# Fitting a minibinder to a histidine kinase/HSP90-like ATPase domain

How does a small protein cover a surface where oily and charged side chains lie close together? It must shield the nonpolar groups from water without stranding a charge or crowding its partner. Our target, a histidine kinase/HSP90-like ATPase domain-containing protein from Spirochaetota, poses this problem at a largely helical site. All structures and outcomes here are computed predictions, not measurements.

Target sequence: MILKNYQNMLQINYKVREDMDLFKNVKNGFIEMIFGPRWTYIATVRTFLQNFLSITLADNKWADVISMAASELLENAVKYASEEGTKIQVEHKKEDNKLFLHVENFSYQDNIKILQKEIEFITSGDPQEVYLKKMQEAALRTDGGSQLGLARIRYESNASISFDVEGDLVKVTVIFDLK

Starting minibinder, 76 residues: SRDDELFKQIARAFQDLIARLGEASKTSFDQKGSAKNIQMIHELLKQITDPDLKKRLTEAYEFLLKEFEKLKKRYQ

Residues numbered above 100 belong to the target, and all others named here belong to the binder. At the start, binder helix 1 lies against Y131, M135, R152 and Y155, while helix 3 runs along L132, Q136, A139 and L140. Each round mutates the working design, meaning the best so far, and is compared with it.

## 1. F7→L

Should F7→L be made, recognition of the target is predicted to deteriorate sharply. The ring of F7, on helix 1, nestles among Q128, Y131, L132, M135 and Y155, a largely nonpolar setting. The leucine variant cannot be placed on the target with confidence, so there are no new contacts to explain the loss. F7 stays.

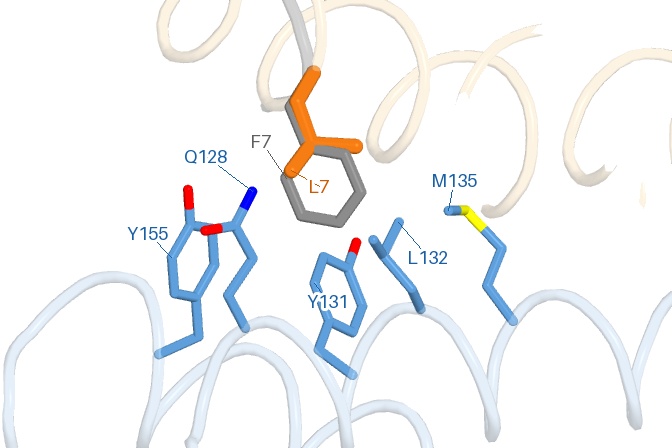
F7→L, with the old side chain in gray, the new one in orange, and target residues Q128, Y131, L132, M135 and Y155 in blue. Each close-up shows one of several predicted models, with close polar atoms joined by dashes; only those that persist from model to model count as bonds in the text.

## 2. F63→I

In the model, the F63→I variant looks like a better binder than the working design. Either side chain on helix 3 rests against A139 and L140, but with isoleucine, binder L57 also reaches M135. The smaller hydrophobic group may let the helix settle more comfortably. I63 is carried forward.

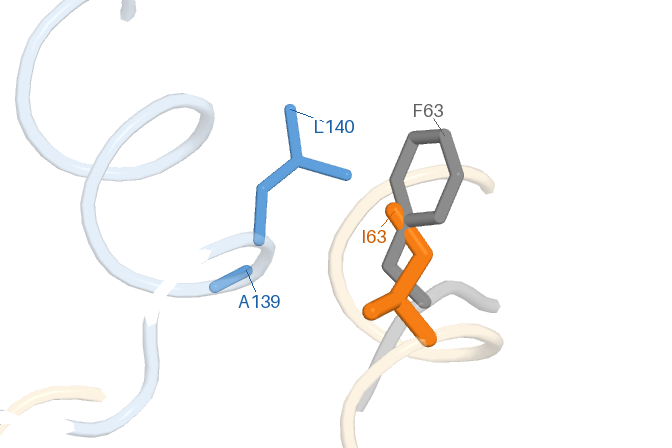
F63→I beside target residues A139 and L140.

## 3. D4→W

Versus the working design, the D4→W variant is predicted to be the weaker binder. Near the start of helix 1, a hydrogen bond to Q128 gives way to packing against Y155. Further off, Q15 loses L148 and L57 loses M135, suggesting that the bulky indole gains its contact by shifting the binder. D4 stays.

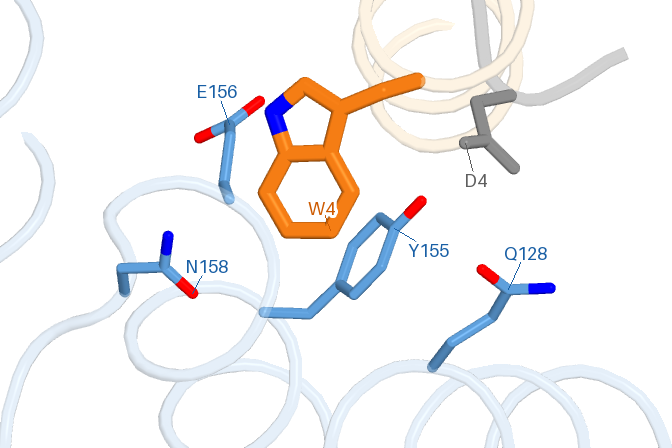
D4→W with target residues Q128, Y155, E156 and N158.

## 4. A60→I/E67→R

Relative to the working design, A60→I/E67→R improves predicted binding. Both positions lie on helix 3. A60 meets only Q136, whereas I60 also covers nonpolar M135. E67 grazes T142, whereas R67 donates hydrogen bonds to the backbone of A139 and R141. Elsewhere, I18 gains A139 and L53 gains L132, while L57 loses M135. This round cannot divide the credit, and both mutations are kept.

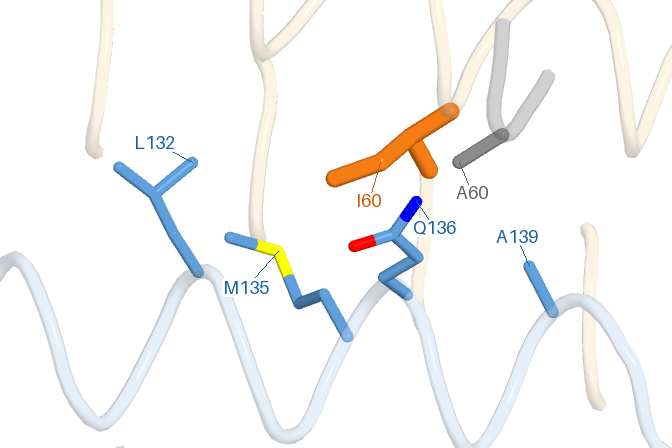
A60→I with target residues L132, M135, Q136 and A139.

## 5. R67→I

When R67→I is modeled, the complex is essentially unaffected. Isoleucine cannot make arginine's hydrogen bonds to the target backbone and only brushes A139. Those bonds apparently add little, perhaps because water can satisfy the same groups. This hints, without proving it, that I60 matters more in round 4. R67 stays.

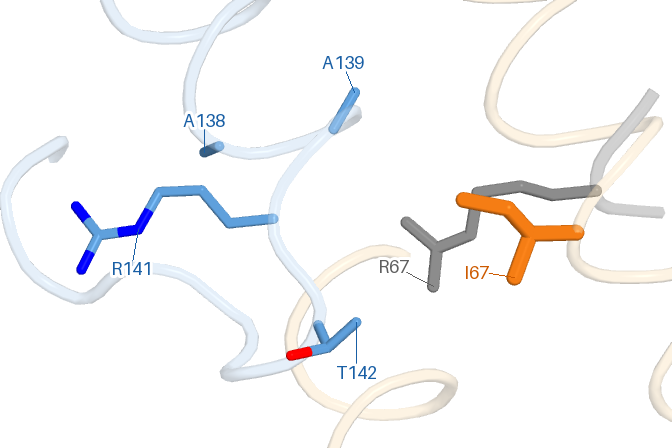
R67→I near target residues A138, A139, R141 and T142.

## 6. A11→V/R56→N

Should A11→V/R56→N be made, recognition is expected to deteriorate. On helix 1, A11 touches Y131 and M135, but V11 keeps only Y131. On helix 3, N56 retains arginine's contact with L132 but lacks its salt bridge to E129. F7 also loses M135 and L53 loses L132, although R12 no longer sits near the like-charged R152. Either crowding by valine or the shorter, neutral asparagine could be responsible. Neither is kept.

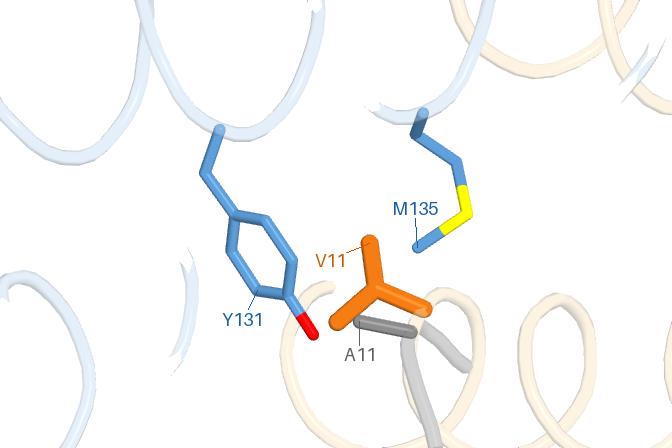
A11→V beside target residues Y131 and M135.

## 7. F14→K

In the model, the F14→K variant looks like neither a better nor a worse binder than the working design. Lysine preserves this helix 1 contact with M135, and K8 gains one with E156. Lysine's methylene chain can plausibly stand in for the ring while its charge stays in water. The working design keeps F14.

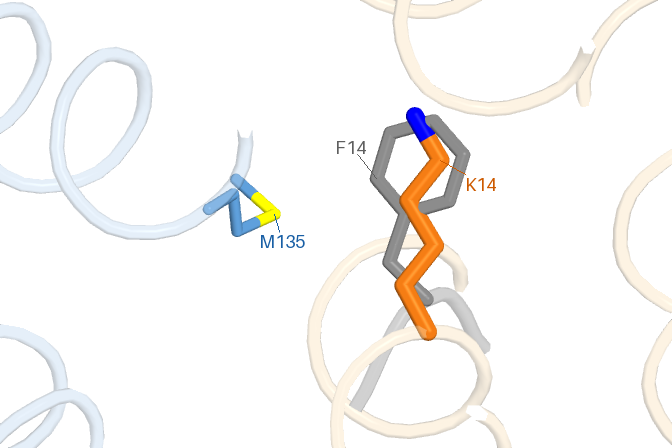
F14→K beside target residue M135.

## 8. K26→E/I60→E

Versus the working design, the K26→E/I60→E variant is predicted to be a far weaker binder. Position 26, on helix 1, has no lasting target contact with either side chain. E60 still lies against M135 and Q136, but brings a carboxylate where isoleucine offers hydrocarbon. Stripping water from that charge is a likely cost, though the charge reversal at 26 may contribute. Both mutations are dropped.

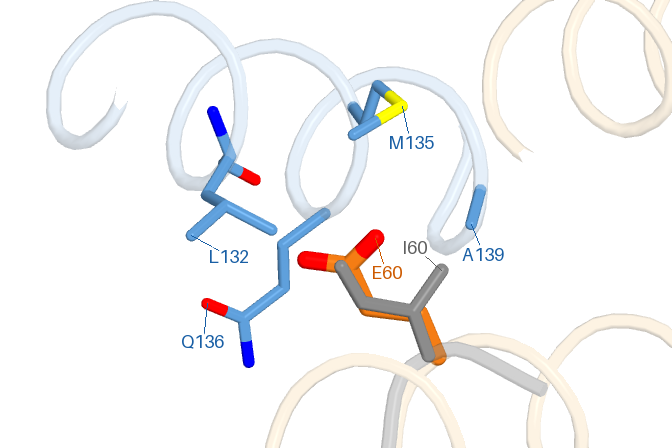
I60→E with target residues L132, M135, Q136 and A139.

## 9. A11→G

Relative to the working design, A11→G makes a better predicted binder. Alanine's methyl group presses on Y131 and M135, while glycine scarcely reaches them, and K8 gains contact with E156. Glycine usually costs a helix some stability, but here removing the methyl may let helix 1 sit more favorably. Crowding by valine in round 6 would fit that reading. G11 is carried forward.

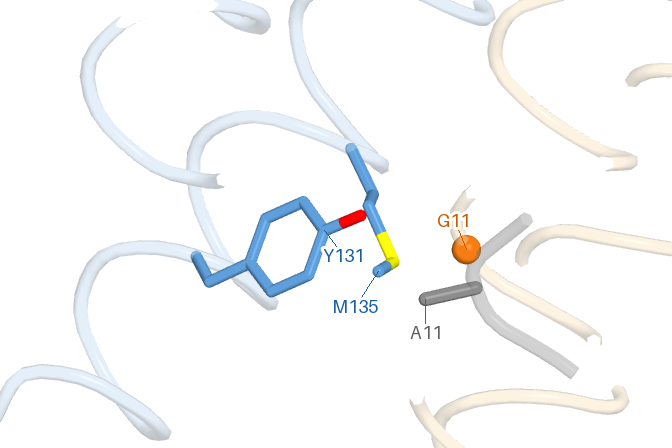
A11→G beside target residues Y131 and M135.

## 10. D4→S

When D4→S is modeled, the complex is about as stable as before. In the current working design D4 hydrogen-bonds to Y155, which serine only skims. The bond seems dispensable, so tryptophan's penalty in round 3 more likely reflects bulk than the loss of aspartate. D4 stays.

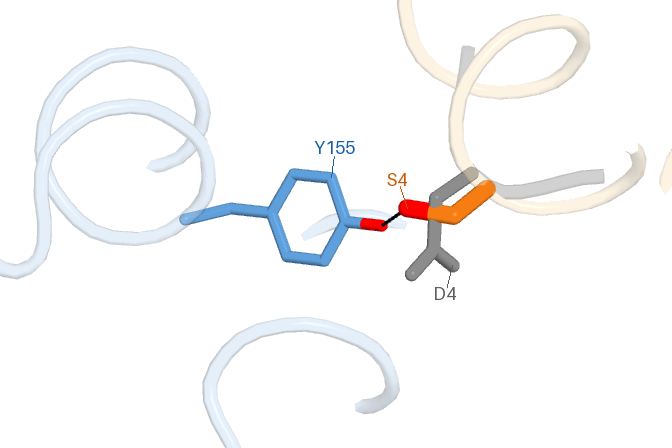
D4→S beside target residue Y155.

## 11. F7→A

Should F7→A be made, recognition is predicted to deteriorate. Alanine gives up Y131, L132 and M135 and makes only glancing contact with Q128 and Y155, while L53 loses L132. New contacts of Q15 with M135, I18 with G144 and K26 with D143 suggest a shifted binder that fails to compensate for the vacated space. F7 stays.

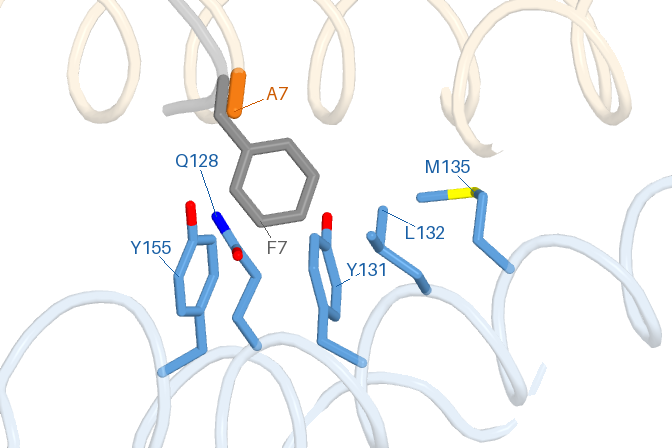
F7→A among target residues Q128, Y131, L132, M135 and Y155.

## 12. F7→V

In the model, the F7→V variant looks about as good a binder as the working design. Valine holds Y131 and Y155 but lets go of Q128, L132 and M135, and R12 stops packing against R152. Contact with the tyrosines may therefore suffice. Yet leucine, intermediate in size, fares far worse in round 1. Side-chain shape or the different background could matter, but the contacts do not settle it. F7 stays.

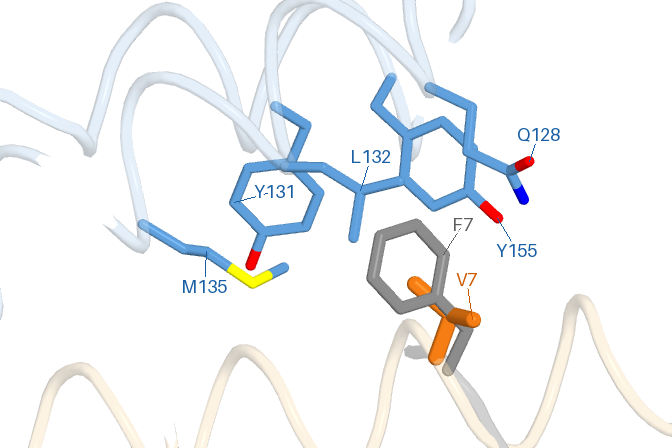
F7→V among target residues Q128, Y131, L132, M135 and Y155.

## 13. R56→K

Versus the working design, the R56→K variant is predicted to be a roughly equal binder. Lysine still leans on L132 but forms no salt bridge with E129. That pairing seems unnecessary when a long, positive side chain remains, so its loss alone is unlikely to explain round 6. R56 stays.

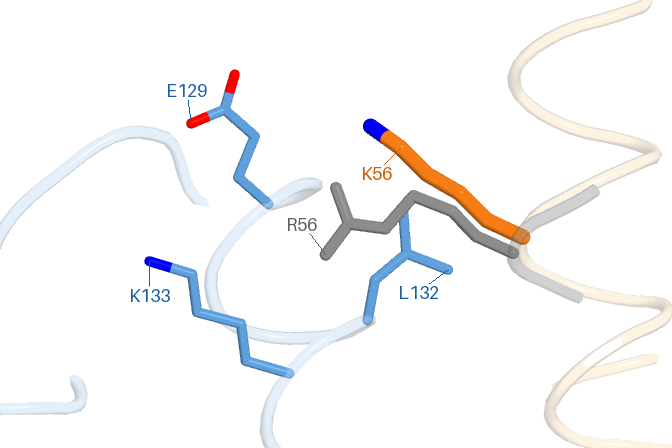
R56→K with target residues E129, L132 and K133.

## 14. I60→E

Relative to the working design, I60→E makes a poorer predicted binder. Glutamate keeps Q136 but loses M135, which L57 now touches, and I18 loses A139. Made alone, the mutation supports a preference for hydrocarbon over negative charge here. The penalty is smaller than in round 8, but position 11 also differs, so we cannot assign the gap to K26→E. I60 stays.

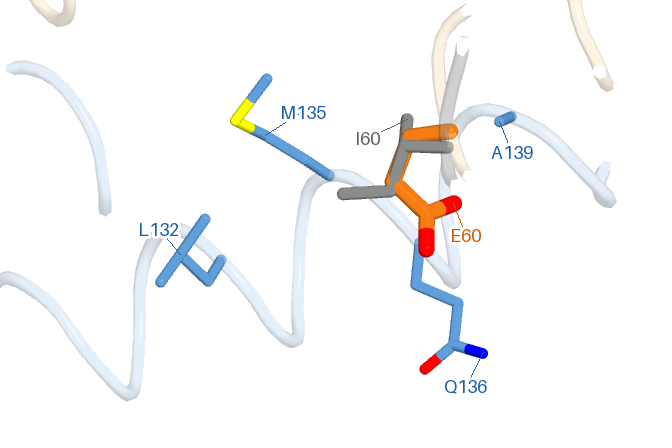
I60→E beside target residues L132, M135, Q136 and A139.

## 15. I18→M

When I18→M is modeled, the stability of the complex hardly changes. Both side chains reach from helix 1 to A138 and A139. These small methyl groups apparently accept either a branched or a flexible hydrophobic partner. I18 stays.

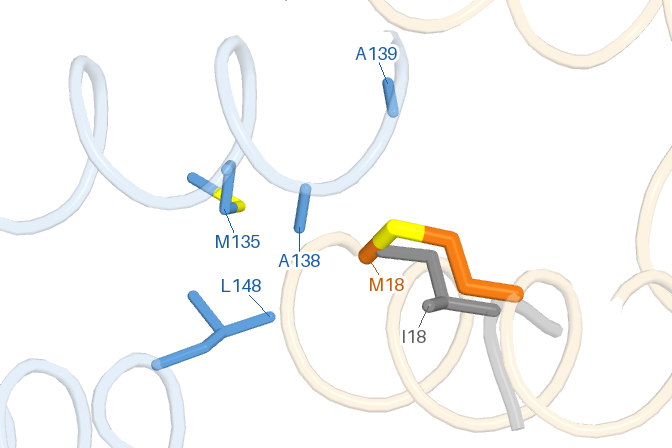
I18→M with target residues M135, A138, A139 and L148.

## What this target wants from a binder

The best design of the series carries A11→G/A60→I/F63→I/E67→R. It is predicted to bind far better than the start, and its interface is modeled with confidence.

Final sequence: SRDDELFKQIGRAFQDLIARLGEASKTSFDQKGSAKNIQMIHELLKQITDPDLKKRLTEIYEILLKRFEKLKKRYQ

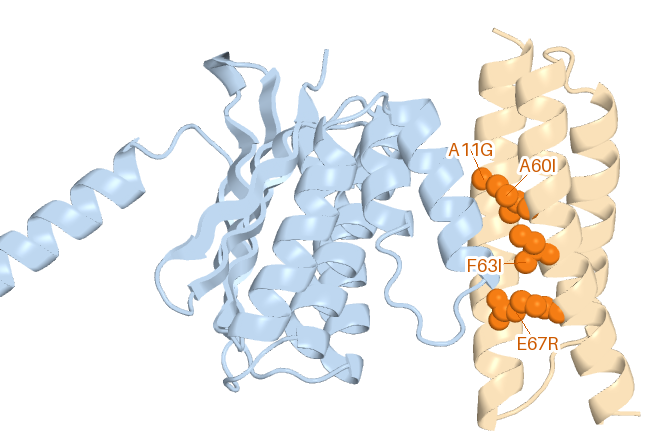
The final complex, with the target in pale blue, the binder in pale orange, and side chains that differ from the start as orange spheres.

The predictions favor well-fitted nonpolar packing from both helices. On helix 3, they favor isoleucine at 60, against M135 and Q136, and isoleucine over phenylalanine at 63, against A139 and L140. On helix 1, they favor phenylalanine or valine at 7, against Y131 and Y155, and glycine at 11, facing Y131 and M135.

Other positions look more forgiving. Serine at 4, lysine at 14 or 56, methionine at 18 and isoleucine at 67 are each tolerated singly, so the hydrogen bonds at 4 and 67 and the salt bridge at 56 appear individually optional. The predictions argue against tryptophan at 4, alanine or leucine at 7, valine at 11 combined with asparagine at 56, and glutamate at 60.